# Editing a minibinder against CyaY

The target was the iron-sulfur cluster assembly protein CyaY from Spongiibacteraceae: MNDVEFNDNIDDLFATIEDAVDELDADVDCEISGGVLTLQCPDGSALIFSRQTATRELWLAARSGGFHYVWQNDEWYCARTEQTLADMLTEISREQIGEALQLN

The starting binder had 83 residues: SKEEIVKMYYNKLETILKIVKKSNLDPKLKKGLVKIIEYALEDIEEVKDDVFSPILSKAVYNNALVALRVETEKFKEEQAAKQ

Folding the sequences together gives this model.
């Protein structure tokens, strides 16, 4: 995957996240600035999505720690946890927001 | 500078780690808090050279503070449930 494809996939992801946040009942602020998307969660924590262009990875900072995702099989995938981003976000958003943030 | 901001958050976490390690907290709680701080220090190291490292290090730091609070509240609830 080249840089253009990577950045397009990240831009699509950020738009999807913005739309998903709009569907939440919870009070979650979404801000995109300079390649970083930040969700301010009600418990005072954040979900931070950072594009890592040099490695073509997406980095996610959650209350539970940091995670790396690569674009694989039309999904963002973390080898360490053996989970897609969509599945991981469903789990961690229940903890940090109180309801599932569903990308699909 | 970006390096100064990153170092500030790293040093704040190191200070908290030292305080927790020297504390008289229950050993189970202390172990959980130490793990949270050590993972946060690793995360800052991982992102320290990123173009957005000040934003990312601040987010890691703030998330660690919330995680410490949550871990403490979970421990208190567990102790209360044993009564």

The site lay across the target's β-sheet and adjoining loops. Binder helix 2 faced target W59, G66 and H68, the following loop reached target G34 to V36 and Q52, and helix 3 ran from target W59 and I48 toward R63 and D43.

Every structure and verdict on binding here was computed, not measured. Each design was built from and compared with the reference, the best binder so far.

## E46N+V70E

Binder E46 hydrogen-bonded to target H68, and binder V70 rested against target R63. With both replaced, computed binding went down sharply. No reliable pose emerged, so the contacts could not show which edit was responsible.

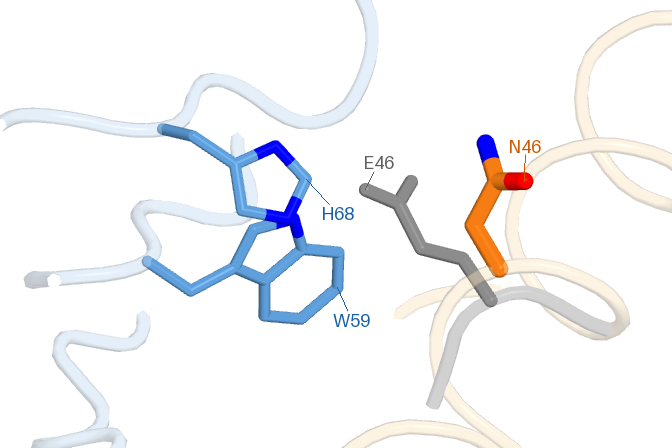
E46N beside target W59 and H68, with the old side chain gray, the new one orange and target residues blue. Each close-up shows one of several predicted models, with close polar atoms joined by dashes; the text follows the consensus of the predictions, so the two can differ.

## L56Y+N63I

On binder helix 3, L56 lay against target S50 and W59, while N63 hydrogen-bonded to the backbone of target A46 and A62. The design came out far behind in the prediction, with its placement uncertain. Isoleucine cannot make asparagine's side-chain hydrogen bonds, and tyrosine may have crowded the sheet.

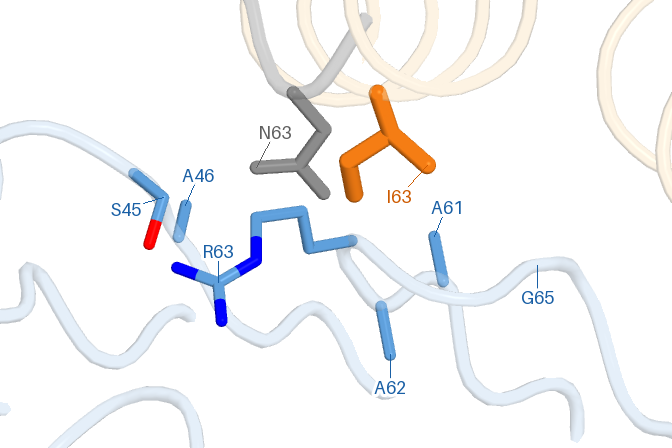
N63I near target A46, A62 and R63.

## D50T+V66N

Binder D50 hydrogen-bonded to target Q52, and binder V66 covered target D43, G44, S45 and R63. The predicted effect was strongly negative, and no dependable complex was found. Threonine may have missed the glutamine, or asparagine may have buried a polar group without a partner.

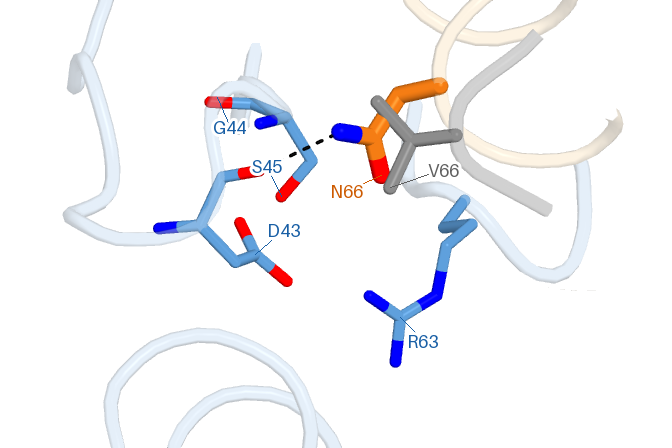
V66N facing target D43, G44, S45 and R63.

## E46R+L56K

Positive charges replaced binder E46, the partner of target H68, and binder L56, which touched target S50 and W59. This pair was far inferior by the score. Its geometry was unresolved, but burying lysine's charge in place of leucine would plausibly be costly.

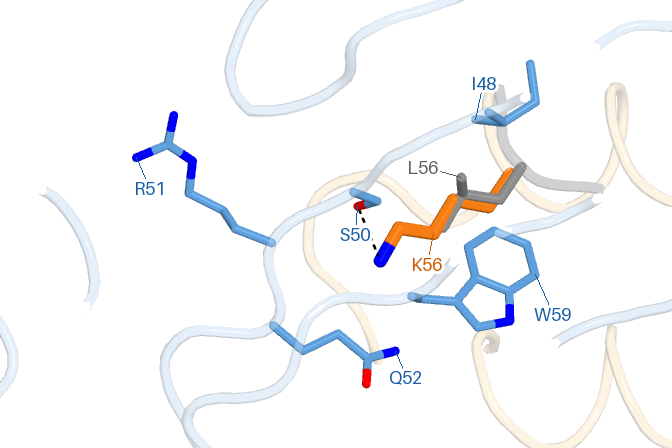
L56K among target I48, S50, Q52 and W59.

## V66D+V70I

Both binder valines touched target R63, and V66 also met target D43 to S45. Computed binding fell steeply, leaving no trustworthy pose. Repulsion between the new aspartate and target D43 is one possible cause, although the isoleucine was never tested alone.

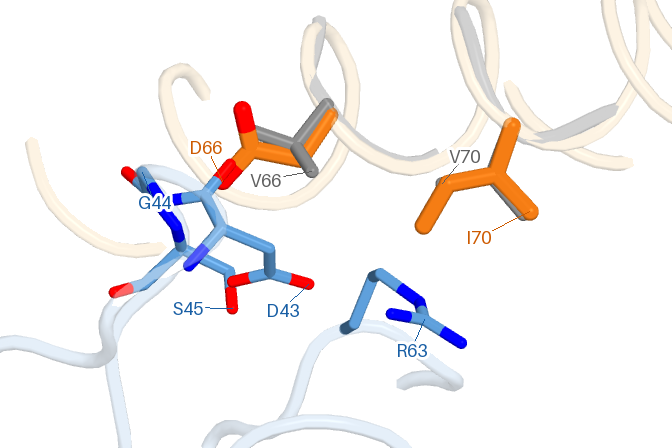
V66D+V70I laid onto the reference pose, near target D43, G44, S45 and R63.

## E46D+I55V+L56F

Binder E46 engaged target H68, binder L56 met target S50 and W59, and binder I55 had no consistent partner. The modelled interface deteriorated.

Binder F56 additionally reached target I48 and A61, while binder D46 touched target W59 instead of H68. Binder V47 and V60 lost that tryptophan, and binder D50 lost its bond to target Q52. The larger ring may have gained contacts at its neighbours' expense.

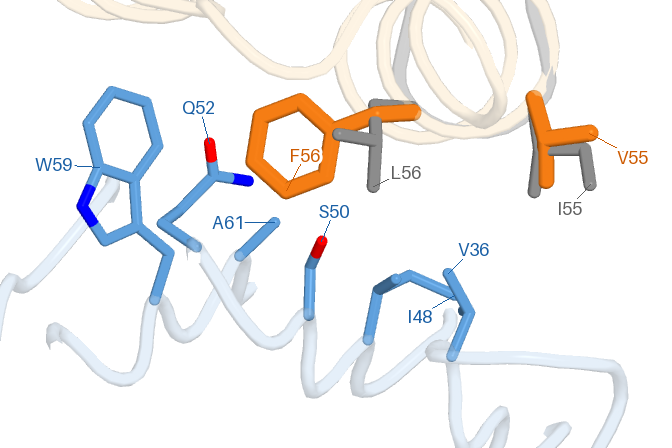
L56F+I55V with target V36, I48, W59 and A61.

## D43L+I55A

Binder D43 hydrogen-bonded to the backbone of target G66, whereas binder I55 made no lasting contact. The edits came out behind in the prediction. Leucine lay against target G65 and G66 without the bond, and binder V60 lost target W59. Nonpolar contact seemed a poor substitute for a polar anchor.

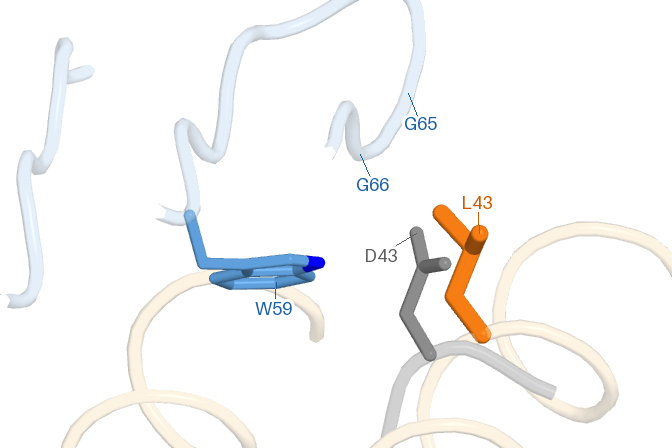
D43L beside target G65 and G66.

## D50H+L56R

These edits replaced the binder aspartate bonded to target Q52 and the leucine against target S50 and W59. Computed binding dropped a long way.

Arginine hydrogen-bonded to target S50, but histidine found no stable partner. The binder shifted, losing its bond to target G66. Accommodating a long, charged side chain may have pulled other contacts out of register.

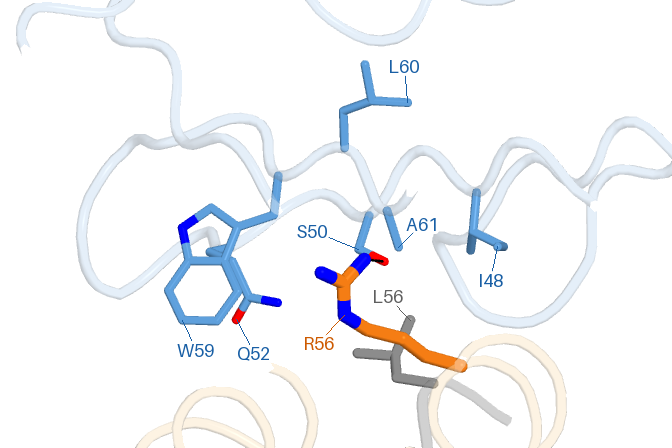
L56R near target I48, S50 and W59.

## V47M+F52W

Binder V47 touched target W59, and binder F52 covered target G34, G35 and V36. Enlarging both had a negative predicted effect. Each kept its partners, though the distant binder V66 lost target R63. The contacts offered no clear explanation.

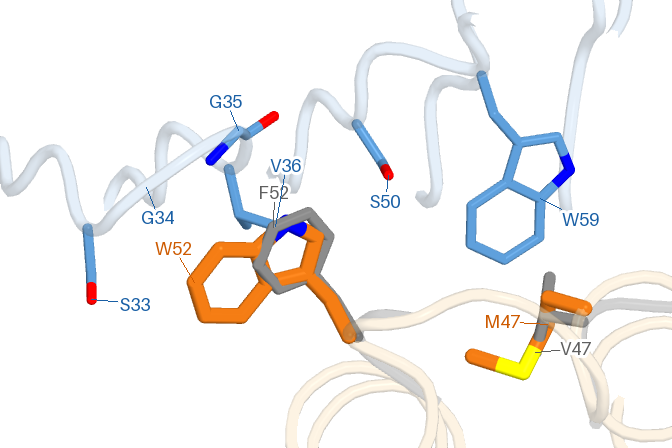
F52W+V47M with target G34, G35, V36 and W59.

## E46L+L56V+V60I

Binder E46 bonded to target H68, while binder L56 and V60 both leaned on target W59. The result was inferior by the score.

Binder L46 and V56 touched only the tryptophan, and binder I60 merely grazed target A61. The hydrogen bonds to target H68 and Q52 disappeared, suggesting that hydrophobic surface could not replace polar pairing and fit.

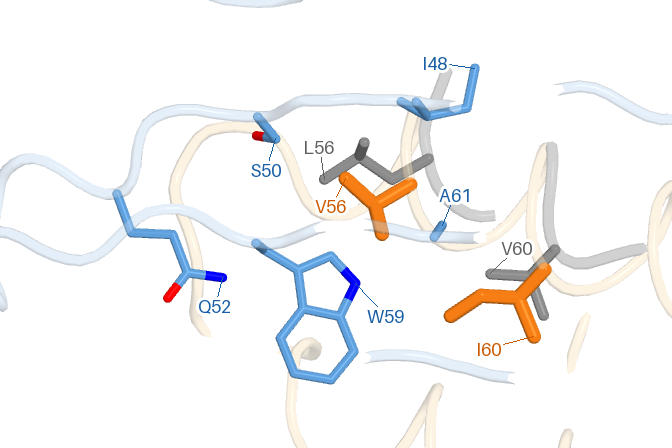
L56V+V60I near target S50, W59 and A61.

## D43A+L56F+R69Q

Binder D43 and R69 hydrogen-bonded to the target backbone at G66 and D43, respectively, and binder L56 sat on target S50 and W59. The modelled interface deteriorated severely.

Neither alanine nor glutamine held a contact. Phenylalanine again reached target I48 and A61, and binder V60 again lost target W59. Removing two anchors probably compounded the disturbed packing.

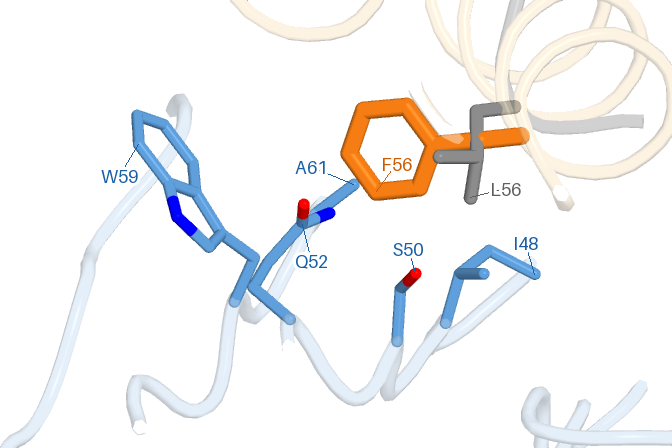
L56F among target I48, S50, W59 and A61.

## D43V+F52V+A67E

Binder D43 bonded to target G66, binder F52 covered target G34 to V36, and binder A67 just brushed target R63. Computed binding went down heavily, and the binder could not be placed reliably. Any attraction between glutamate and the target arginine apparently failed to compensate for the other changes.

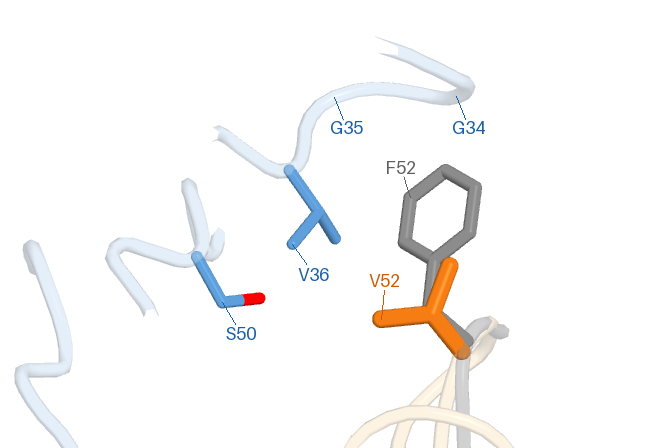
F52V beside target G34, G35 and V36.

## D50T+N63W

Both binder residues made hydrogen bonds, D50 to target Q52 and N63 to the backbone of target A46 and A62. This design finished far behind in the prediction, without a convincing pose. Tryptophan may have been too bulky for a position so close to the target backbone.

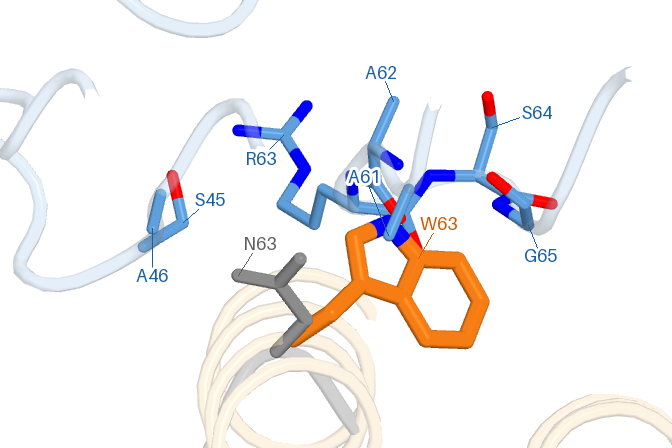
N63W laid onto the reference pose, near target A46, A62 and R63.

## E46D+F52N

Binder E46 touched and hydrogen-bonded to target H68, while binder F52 lay over target G34 to V36. Computed binding went up, and this design replaced the starting binder as the reference.

Aspartate kept the histidine bond. Asparagine still touched target V36 and added a hydrogen bond to the backbone of target G34. Glycines leave their backbone accessible, which may suit a small amide better than a ring, though neither edit was isolated.

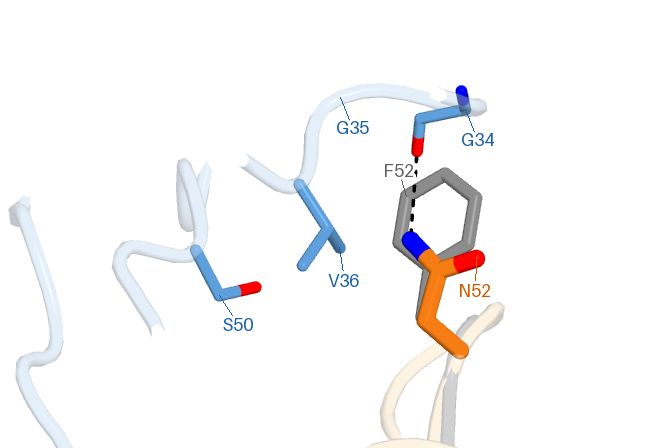
F52N facing target G34, G35 and V36.

## D46S+N52H+A67L

In the new reference, binder D46 and N52 bonded to target H68 and G34, and binder A67 skimmed target R63. The predicted effect was strongly negative. No credible pose was available to explain it, but serine and histidine may have lacked the reach or geometry for those bonds.

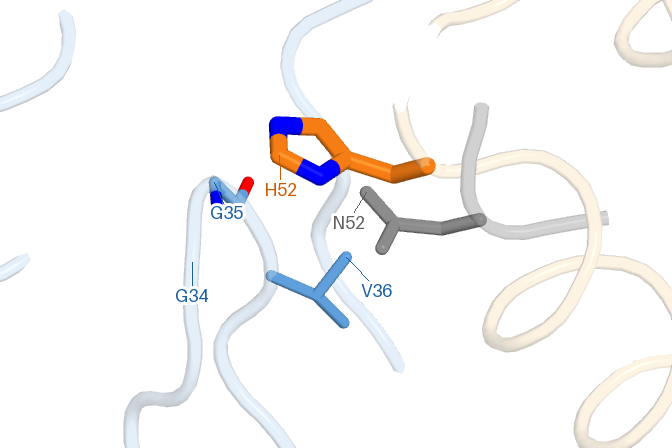
N52H next to target G34, G35 and V36.

## K7Q+Y39R+D46E

Binder K7, on helix 1, and Y39, on helix 2, had no persistent target contact. The third edit restored glutamate opposite target H68. The modelled interface improved greatly, and all three edits joined F52N in the reference.

Binder R39 lay against target G65 and hydrogen-bonded to the backbone of target G66, despite the like charge of target R80 nearby. Glutamate kept the histidine bond, and glutamine made no regular contact. Arginine's reach to exposed backbone is a plausible explanation, but the gain belongs to the combination.

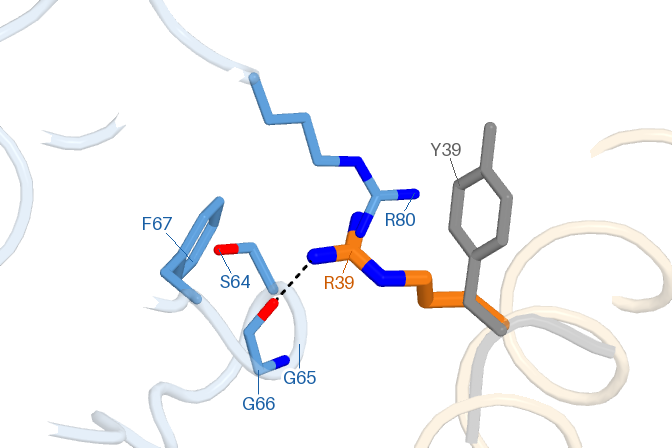
Y39R with target G65, G66 and R80.

## D43L+V70E

Binder D43 touched target G65 and bonded to target G66, and binder V70 rested on target R63. The design was much inferior by the score.

Leucine again made no hydrogen bond, and binder R39 switched its own from target G66 to S64. Glutamate ended up near the negative target D43 instead of pairing with target R63. Lost anchoring and repulsion probably both contributed.

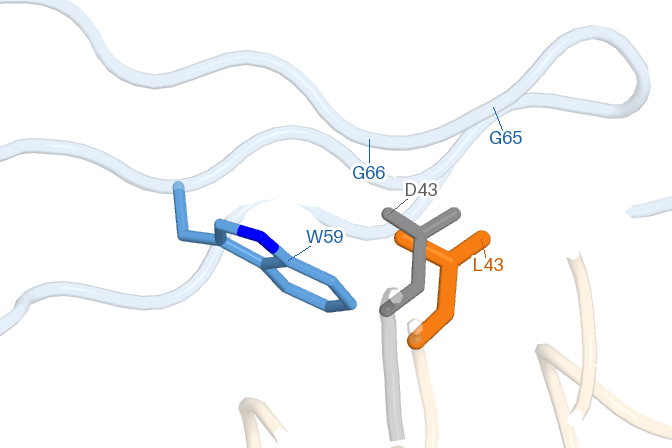
D43L near target W59, G65 and G66.

## V47F+V66I

Binder V47 met target W59, while binder V66 fitted against target G44, S45 and R63. Computed binding declined sharply. Both larger residues kept their partners, but binder L56 and V60 lost target W59. The extra bulk may have propped helix 3 away from the sheet.

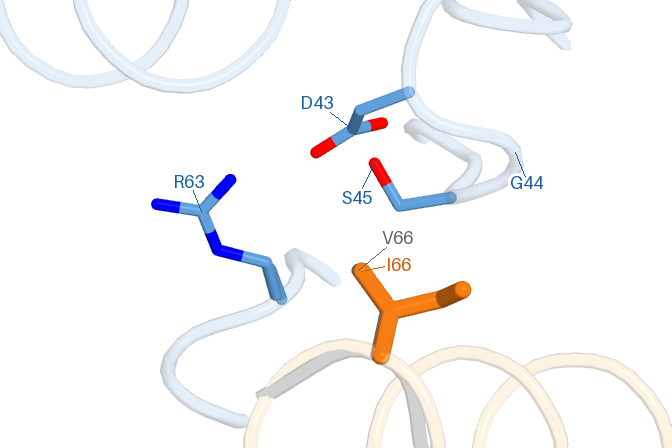
V66I beside target G44, S45 and R63.

## D50P+N63Y

Binder D50 still bonded to target Q52, and binder N63 to the backbone of target A46 and A62. The pair came out far behind in the prediction, with no well-defined pose. Proline lacks a polar side chain and may have bent the loop, while tyrosine probably could not reproduce the compact amide's bonds.

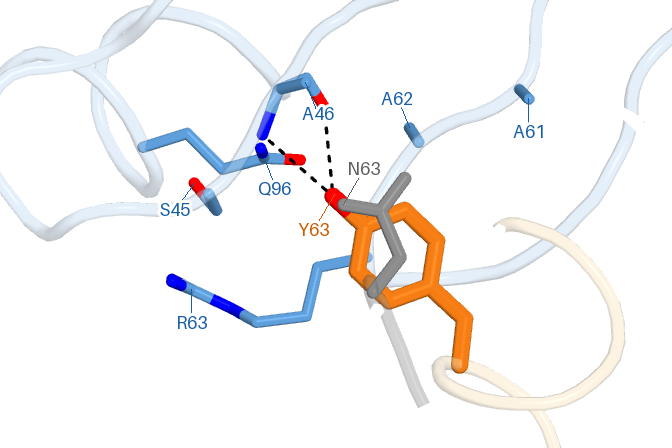
N63Y near target A46, A62 and R63.

## The final design: K7Q+Y39R+F52N

The best design overall was far superior to the start by the score and had a confidently predicted interface: SKEEIVQMYYNKLETILKIVKKSNLDPKLKKGLVKIIERALEDIEEVKDDVNSPILSKAVYNNALVALRVETEKFKEEQAAKQ

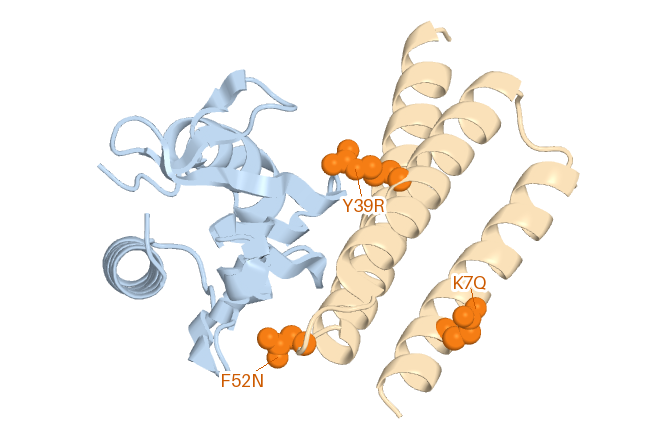
The final complex, with the target pale blue, the binder pale orange and the side chains changed by K7Q+Y39R+F52N as orange spheres.

## What this target wants from a binder

The predictions favored polar side chains that could hydrogen-bond to exposed target backbone: binder R39 and D43 at target G66, binder N52 at target G34, and binder N63 at target A46 and A62. They also favored acidic residues at binder positions 46 and 50, facing target H68 and Q52.

Between these anchors, the preferred packing came from modest nonpolar residues. Binder V47, L56 and V60 surrounded target W59, binder A59 met target I48, and binder V66 and V70 rested on target R63.

Because edits always came in groups, rules for single positions remain inferences. The predictions disfavored designs with extra bulk or charge at binder position 56, larger residues at 47, polar residues at 66, glutamate at 70, or replacements for binder D43, D50 or N63. Added contacts did not raise computed binding when existing hydrogen bonds or the packing around target W59 were lost along the way.